# Reshaping a nanobody against a bacterial DUF4440 protein

The target is a bacterial protein containing a DUF4440 domain.

Target sequence: MEQTIIDLSKNKWDWMRERRLEELSNLFHEKAVFVHMGATFSKNEELDVLKSGSILYKNADIQETSVQIIGSTAILLNKIRLVAVVGGNEVTNPFVVTEVYVLQEDQWKLGSMSFTKLLVP

The binder is a nanobody of 126 residues.

Starting sequence: DVQLVESGGGLVQAGGSLRVSCAASGRTSSIFAMGWFRQAPGKEREFVAAIVYIWLSIYYADSVKGRFTISRDSAKNTVYLQMNSLKPEDTAVYYCAAIKIGSGGNAGEEKYYNYWGQGTQVTVSS

Here is the predicted structure of the unmutated complex.
């Protein structure tokens, strides 16, 4: 169960980098919310920014991963160094990214993803 | 859909400071980025600064780096441009602009901006 969530998260990062929108749409819950430190997107808005190239994920260097299973909810934390092109400019950020998965109809769906920038070394 | 209103322009002496503001109204949840452009008489409009709402990613034109600071007050749907160490060559009409979610492109290129304010005059005297 815990490894299933870890594998989903790894696939999600690959699909985001590769802009595989159908796979992401199948993973994302219809009510999913995405928090980007100043913007909160719905599922369709998250897919739109990937589709348009407003965000291009270049490299997600996953450094640490933890998972907590709480009933039908899984909370995954990824400590990452993320290289992305945002609004046409390449940036590198140290994040802890929170990913909340919910079990719906025997399938884990991503319900939320939140980027928290690490402010200390 | 989105309306942008600039304010805070005026006359200031060289070496002085000025802050211009851009208030957004309407469908502000659709905004991906806000930027400032400026146009001096007889010149093409040029990029000054942008704040992309994703991870608060901020970009400046080289000519203003270290002197200008863009910031956002999300509660007021307002973006500010703090202009310090002003020079006569900073004299221009300053335009606020916004990119909607899904428009793509580069926040330093005016062609990707969907919404534009009417501009505010900044005049720097020697």
């Amino acid at each position: 169960m815990e490894q299933t969530i870890i594998d989903l998260s790894k696939n999600k990062w690959d699909w985001m980098r590769e802009r595989r929108l159908e796979e992401l749409s199948n993973l994302f819950h219809e009510k999913a919310v995405f928090v980007h430190m100043g913007a909160t997107f719905s599922k369709n808005e998250e897919l739109d920014v990937l589709k348009s190239g407003s965000i291009l994920y270049k490299n997600a260097d996953i450094q640490e991963t933890s998972v907590q299973i709480i009933g039908s909810t899984a909370i995954l934390l990824n400590k990452i160094r993320l290289v992305a092109v945002v609004g046409g400019n390449e940036v590198t950020n140290p994040f802890v990214v929170t990913e909340v998965y919910v079990l719906q109809e025997d399938q884990w769906k991503l319900g939320s993803m939140s980027f928290t920038k690490l402010l200390v070394p | 859909d989105v309306q942008l209103v600039e304010s805070g322009g005026g006359l200031v002496q060289a070496g002085g400071s000025l802050r211009v503001s851009c208030a957004a109204s309407g469908r502000t949840s659709s905004i991906f980025a806000m930027g400032w452009f400026r146009q001096a008489p007889g010149k093409e409009r040029e990029f000054v600064a942008a704040i992309v709402y994703i991870w608060l990613s901020i970009y400046y034109a080289d000519s203003v780096k270290g002197r200008f600071t863009i910031s956002r007050d999300s509660a007021k749907n307002t973006v500010y441009l703090q202009m310090n160490s002003l020079k006569p060559e900073d004299t221009a009409v300053y335009y606020c602009a916004a990119i909607k979610i899904g428009s793509g492109g580069n926040a330093g290129e005016e062609k990707y901006y969907n919404y534009w304010g009417q501009g505010t005059q900044v005049t720097v005297s020697s």

Every structure and outcome here is computed, and none rests on a binding measurement. Residues are numbered sequentially along each chain, without an antibody numbering scheme.

The site combines a helical face (E45, D48, V49, S52), largely hydrophobic strand residues (F41, I55, Y57, L82, A84, V86, V91, F95, F115) and loops around G38, G53 and G87. At the outset, the binder's CDR2 places I54 and W55 against the strands, while CDR1 and CDR3 reach the helix and nearby loops. Each candidate is compared with the baseline, the best design so far.

## I54V, L56F and Y59V

What happens when CDR2 receives I54V, L56F and Y59V?

Prediction: The modelled interface improves, and this candidate becomes the baseline. The binder's V54 keeps the contacts isoleucine made with target H36, F41, I55 and V86, so the smaller side chain seems sufficient. Binder position 56 shifts from target G38 to M37, a plausible partner for an aromatic ring. Position 59 loses its hydrogen bond to the backbone of target V86. No single replacement can be credited.

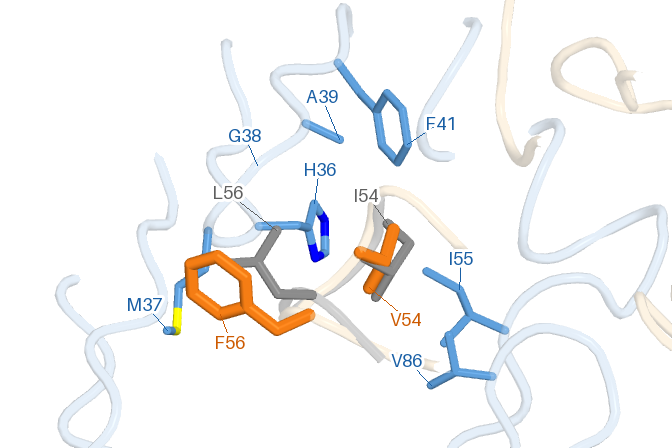
I54V and L56F near target H36, M37, F41 and V86, with old side chains gray, new ones orange and target residues blue. Dashes in these pictures mark polar contacts in a single prediction; the text goes by what most predictions agree on, which may be fewer bonds.

## V54N and F56K

How does CDR2 respond to the polar replacements V54N and F56K?

Prediction: The pair is expected to reduce affinity sharply, and the baseline stays. The binder no longer has a reliable modelled placement. Its V54 and F56 lay against largely nonpolar target side chains, where burying an amide or a charge is probably costly.

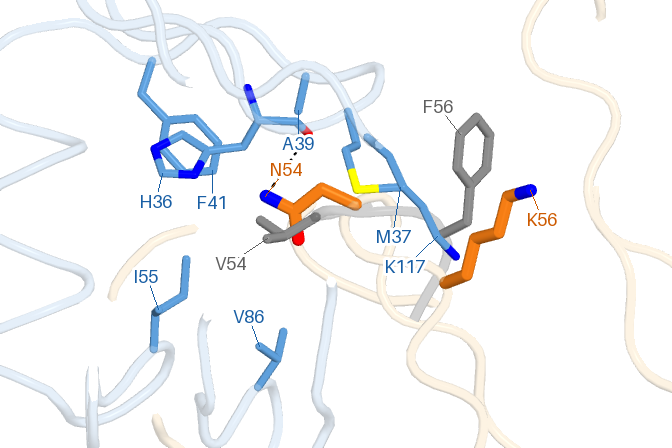
V54N and F56K with target H36, M37, F41, I55 and V86.

## Y53W, G102F and G104S

What comes of adding bulk through Y53W in CDR2 and G102F and G104S in CDR3?

Prediction: The combination is predicted to be deleterious and is set aside. Binder W53, like the tyrosine, only grazes the target loop around G38. F102 gains contact with the target's E45, D48 and V49, and S104 hydrogen-bonds to the target's S52 backbone, but binder F32 loses target V49. Replacing the glycines may cost CDR3 a favorable shape.

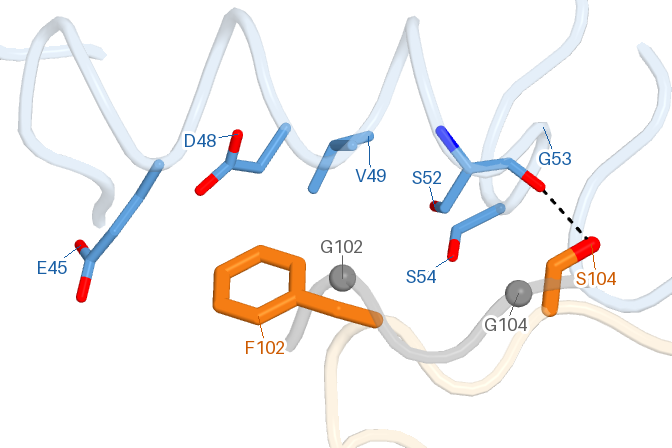
G102F and G104S beside target E45, D48, V49 and S52.

## G102H, G104L and G105L

Can CDR3 exchange glycines for side chains with G102H, G104L and G105L?

Prediction: The modelled interface deteriorates, leaving the baseline in place. Binder H102 remains peripheral, while L104 reaches target G87 and L105 reaches target S52 and G53. Meanwhile, the binder's framework R72 loses its hydrogen bond to target G38, and F32 again loses target V49. The added contacts may come at the expense of the overall fit.

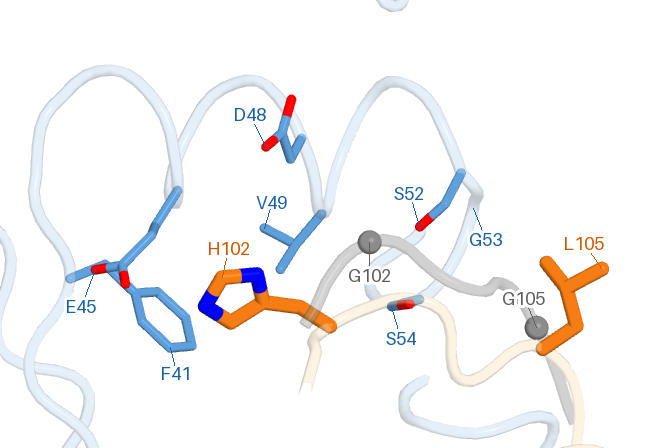
G105L and G102H near target E45, D48, S52 and G53.

## F32L, G105V and G108P

What follows from F32L in CDR1 together with G105V and G108P in CDR3?

Prediction: These replacements are predicted to be strongly deleterious and are dropped. The binder's F32 spanned target F41, V49, S54 and I55, whereas leucine retains only F41. V105 touches target S54 and G87 but lacks the glycine's backbone hydrogen bond to target G88. Binder position 108 makes no lasting contact in either form, though proline could constrain the loop.

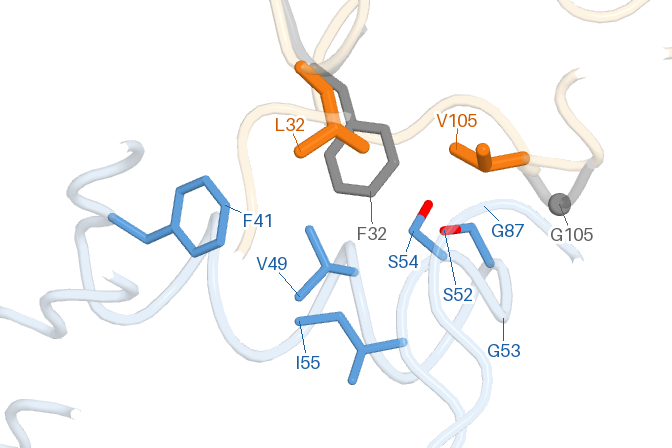
F32L and G105V with target F41, V49, S54, I55 and G87.

## F32D, N106K and G108R

What do the charges of F32D, N106K and G108R do to CDR1 and CDR3?

Prediction: The set is predicted to be neutral, so the baseline stands. Binder D32 retains only target F41, K106 meets target G88 as asparagine did, and R108 brushes target N89. A new backbone hydrogen bond between binder Y53 and target G38 may compensate. Since aspartate is tolerated here, losing the ring at position 32 is unlikely to explain the previous outcome alone.

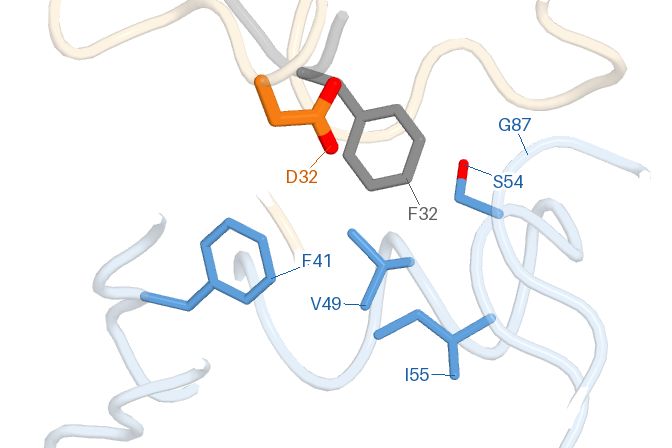
F32D near target F41, V49, S54 and I55.

## F56I and V59Y

Where does CDR2 end up with F56I and the reversion V59Y?

Prediction: This pair is expected to enhance affinity and forms the new baseline. Binder I56 preserves the contact with target M37. Y59 still lies against target N89 and recovers the hydrogen bond to the target's V86 backbone, which valine's side chain cannot make. Binder Y53 also bonds to target G38. The restored bond may help, but the two replacements are not tested separately.

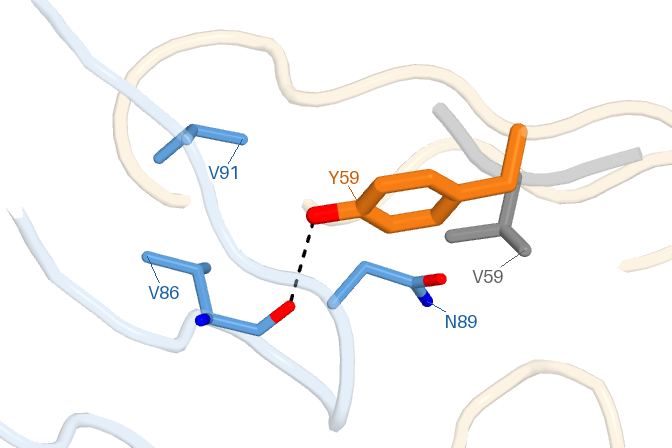
V59Y beside target V86, N89 and V91.

## M34T, S57T and G105P

How does the binder fare with M34T in CDR1, S57T in CDR2 and G105P in CDR3?

Prediction: The combination is predicted to be beneficial, and all of it carries forward. Binder T57 rests against target V86, which serine scarcely reached, plausibly through its added methyl group. Where G105 only skimmed the target, P105 contacts G53 and forms a backbone hydrogen bond with G88, perhaps by holding CDR3 in a suitable shape. Binder position 34 has no persistent target contact before or after, so its contribution is unclear.

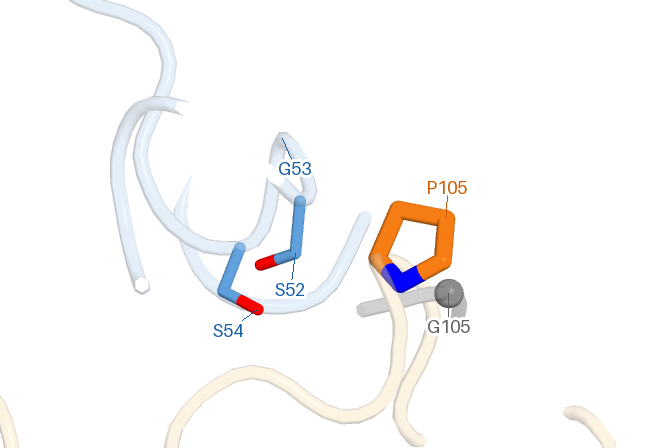
G105P next to target S52, G53 and S54.

## F32L, I101M and G102D

What happens opposite the target helix with F32L, I101M and G102D?

Prediction: Affinity is expected to fall, and the baseline is kept. Binder M101 keeps isoleucine's contacts with target F41 and E45, adding V49 and a backbone hydrogen bond to S52. However, L32 gives up target S54, and binder I56 loses target M37. D102 remains marginal to the interface, and its charge may be unwelcome near the acidic target helix.

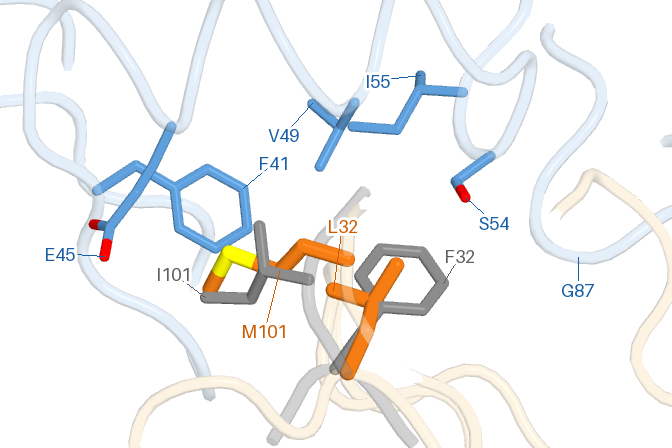
I101M and F32L with target F41, E45, V49 and S54.

## V52Y and I101Y

How do the tyrosines of V52Y in CDR2 and I101Y in CDR3 fit?

Prediction: The modelled interface deteriorates severely, and neither is retained. Binder Y52 keeps target V86 and adds G87. Y101 hydrogen-bonds to target E45 and touches V49 but loses F41. Binder V54 also parts from target V86, and P105 from target G53, suggesting that the large rings displace neighboring contacts.

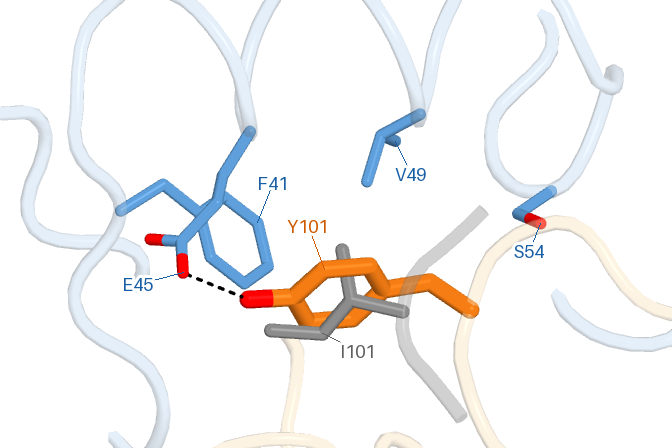
I101Y among target F41, E45, V49 and S54.

## Y59N, G104P and N106Y

What is the effect of Y59N in CDR2 with G104P and N106Y in CDR3?

Prediction: The candidate is predicted to be deleterious, so the baseline holds. The binder's shorter N59 touches target N89 but loses the bond to V86. P104, lacking an amide hydrogen, loses glycine's backbone bond to target S54, although binder S103 takes up a bond there. Y106 gains firmer contact with target G88, apparently too little to compensate.

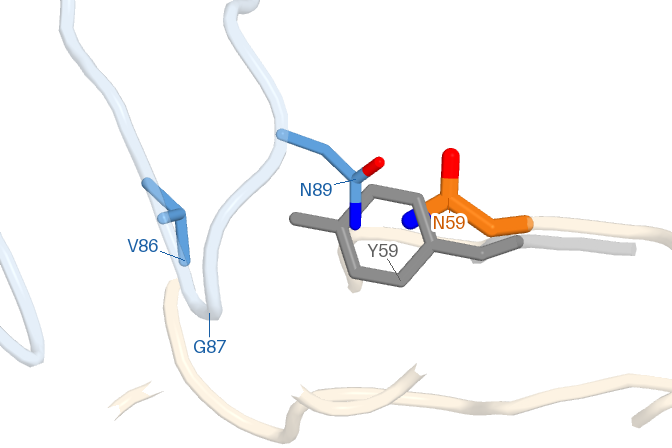
Y59N near target V86, G87 and N89.

## Y53S and V54T

How do small hydroxyl side chains serve CDR2 in Y53S and V54T?

Prediction: They are expected to reduce affinity and are not adopted. Binder S53 preserves the backbone bond to target G38 and adds contact with A39. T54 resembles valine in shape but loses target F41, as does binder F32, and binder R72 loses its bond to target G38. As with asparagine earlier, polarity at binder position 54 may suit its hydrophobic surroundings poorly.

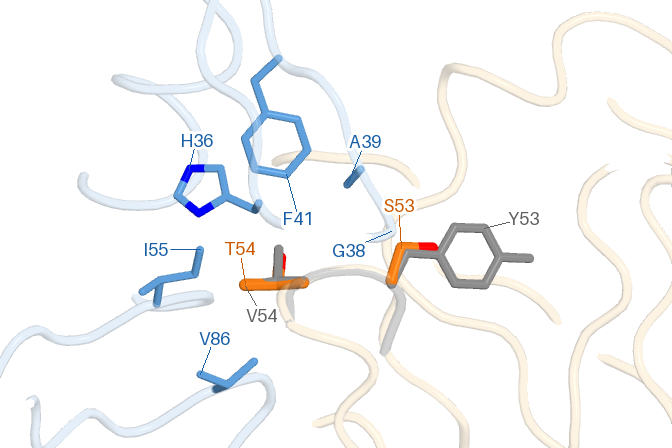
V54T and Y53S with target H36, G38, A39, F41 and V86.

## I56Q, Y59S and P105Y

What results from I56Q and Y59S in CDR2 plus P105Y in CDR3?

Prediction: The modelled interface deteriorates, and the baseline is unchanged. Binder Q56 trades nonpolar contact with target M37 for a hydrogen bond to its backbone. S59 loses the bond to target V86 and hardly reaches N89. Y105 reproduces proline's contacts, so the cost may lie in CDR2 or in lost loop rigidity.

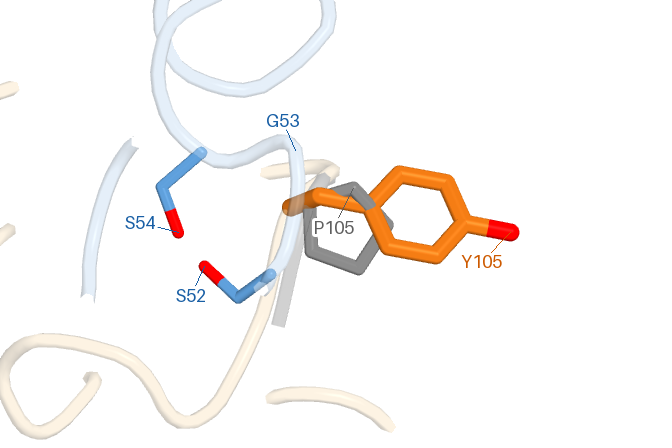
P105Y beside target S52, G53 and S54.

## F32T, Y53V and W55Q

What happens when F32T, Y53V and W55Q replace aromatic residues in CDR1 and CDR2?

Prediction: A large loss of affinity is expected, and the candidate is discarded. No dependable bound arrangement emerges. The binder's W55 had hydrogen-bonded to target H36 and nestled among M37, Y57, L82, A84, V86, F95 and F115, a space glutamine would fill poorly. Its loss is the likeliest cause, though it is not isolated.

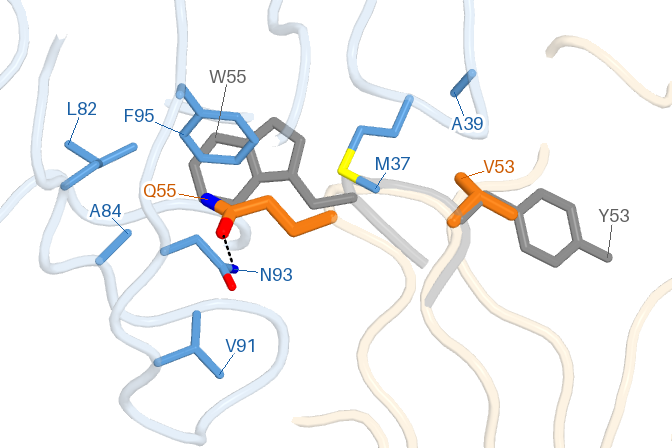
W55Q and Y53V near target M37, A39, L82, A84 and F95.

## V54P, Y59F and N106D

How does the interface respond to V54P and Y59F in CDR2 with N106D in CDR3?

Prediction: The net effect is predicted to be neutral, and the baseline remains. Binder P54 stays nonpolar, keeping target H36, F41 and I55 while exchanging V86 for A39. F59 retains target N89 without the bond to V86, so that bond appears dispensable in this combination. D106, like asparagine, only skims the target.

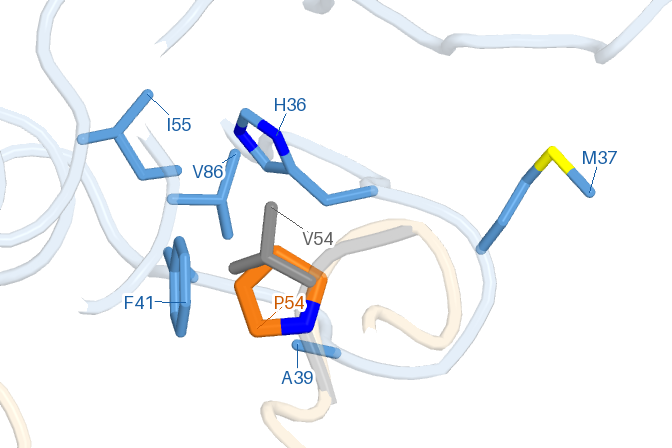
V54P among target H36, A39, F41, I55 and V86.

## The resulting design

The best design overall carries M34T, I54V, L56I, S57T and G105P. Its interface is modelled with confidence and is predicted to be far better than the starting one.

Final sequence: DVQLVESGGGLVQAGGSLRVSCAASGRTSSIFATGWFRQAPGKEREFVAAIVYVWITIYYADSVKGRFTISRDSAKNTVYLQMNSLKPEDTAVYYCAAIKIGSGPNAGEEKYYNYWGQGTQVTVSS

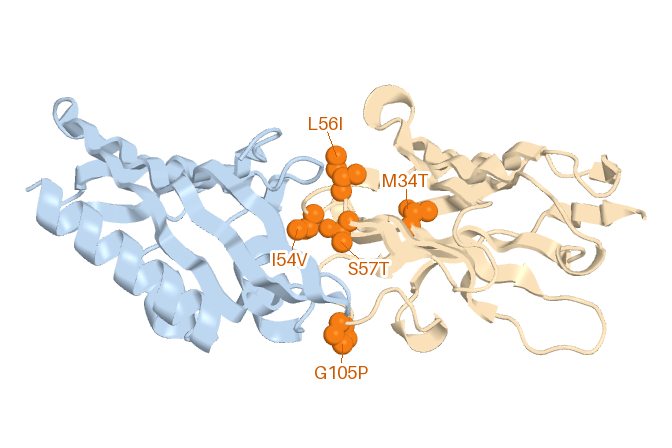
The final complex, with the target pale blue, the binder pale orange and side chains that differ from the start as orange spheres.

## What this target wants from a binder

Because replacements came in groups, individual preferences are inferences. The predictions favor an interface centered on the binder's CDR2, with W55 among the target's hydrophobic strand residues, a compact nonpolar residue at 54 against target F41 and I55, and a hydrophobic residue at 56 against target M37. Binder V52, T57 and Y59 surround target V86, although the tyrosine hydroxyl appears optional. Binder Y53 and R72 hydrogen-bond to the target's G38 backbone.

In CDR3, the predictions favor I101 against target F41 and E45, glycines at 102 and 104, and proline at 105, with backbone bonds to target S54, G87 and G88. Binder positions 32 and 106 can accept charge in some combinations.

The modelled results argue against polar side chains at binder positions 54 to 56, short polar ones at 59, and tyrosines at 52 and 101 together. Bulk that gains local contacts while displacing established ones is also disfavored.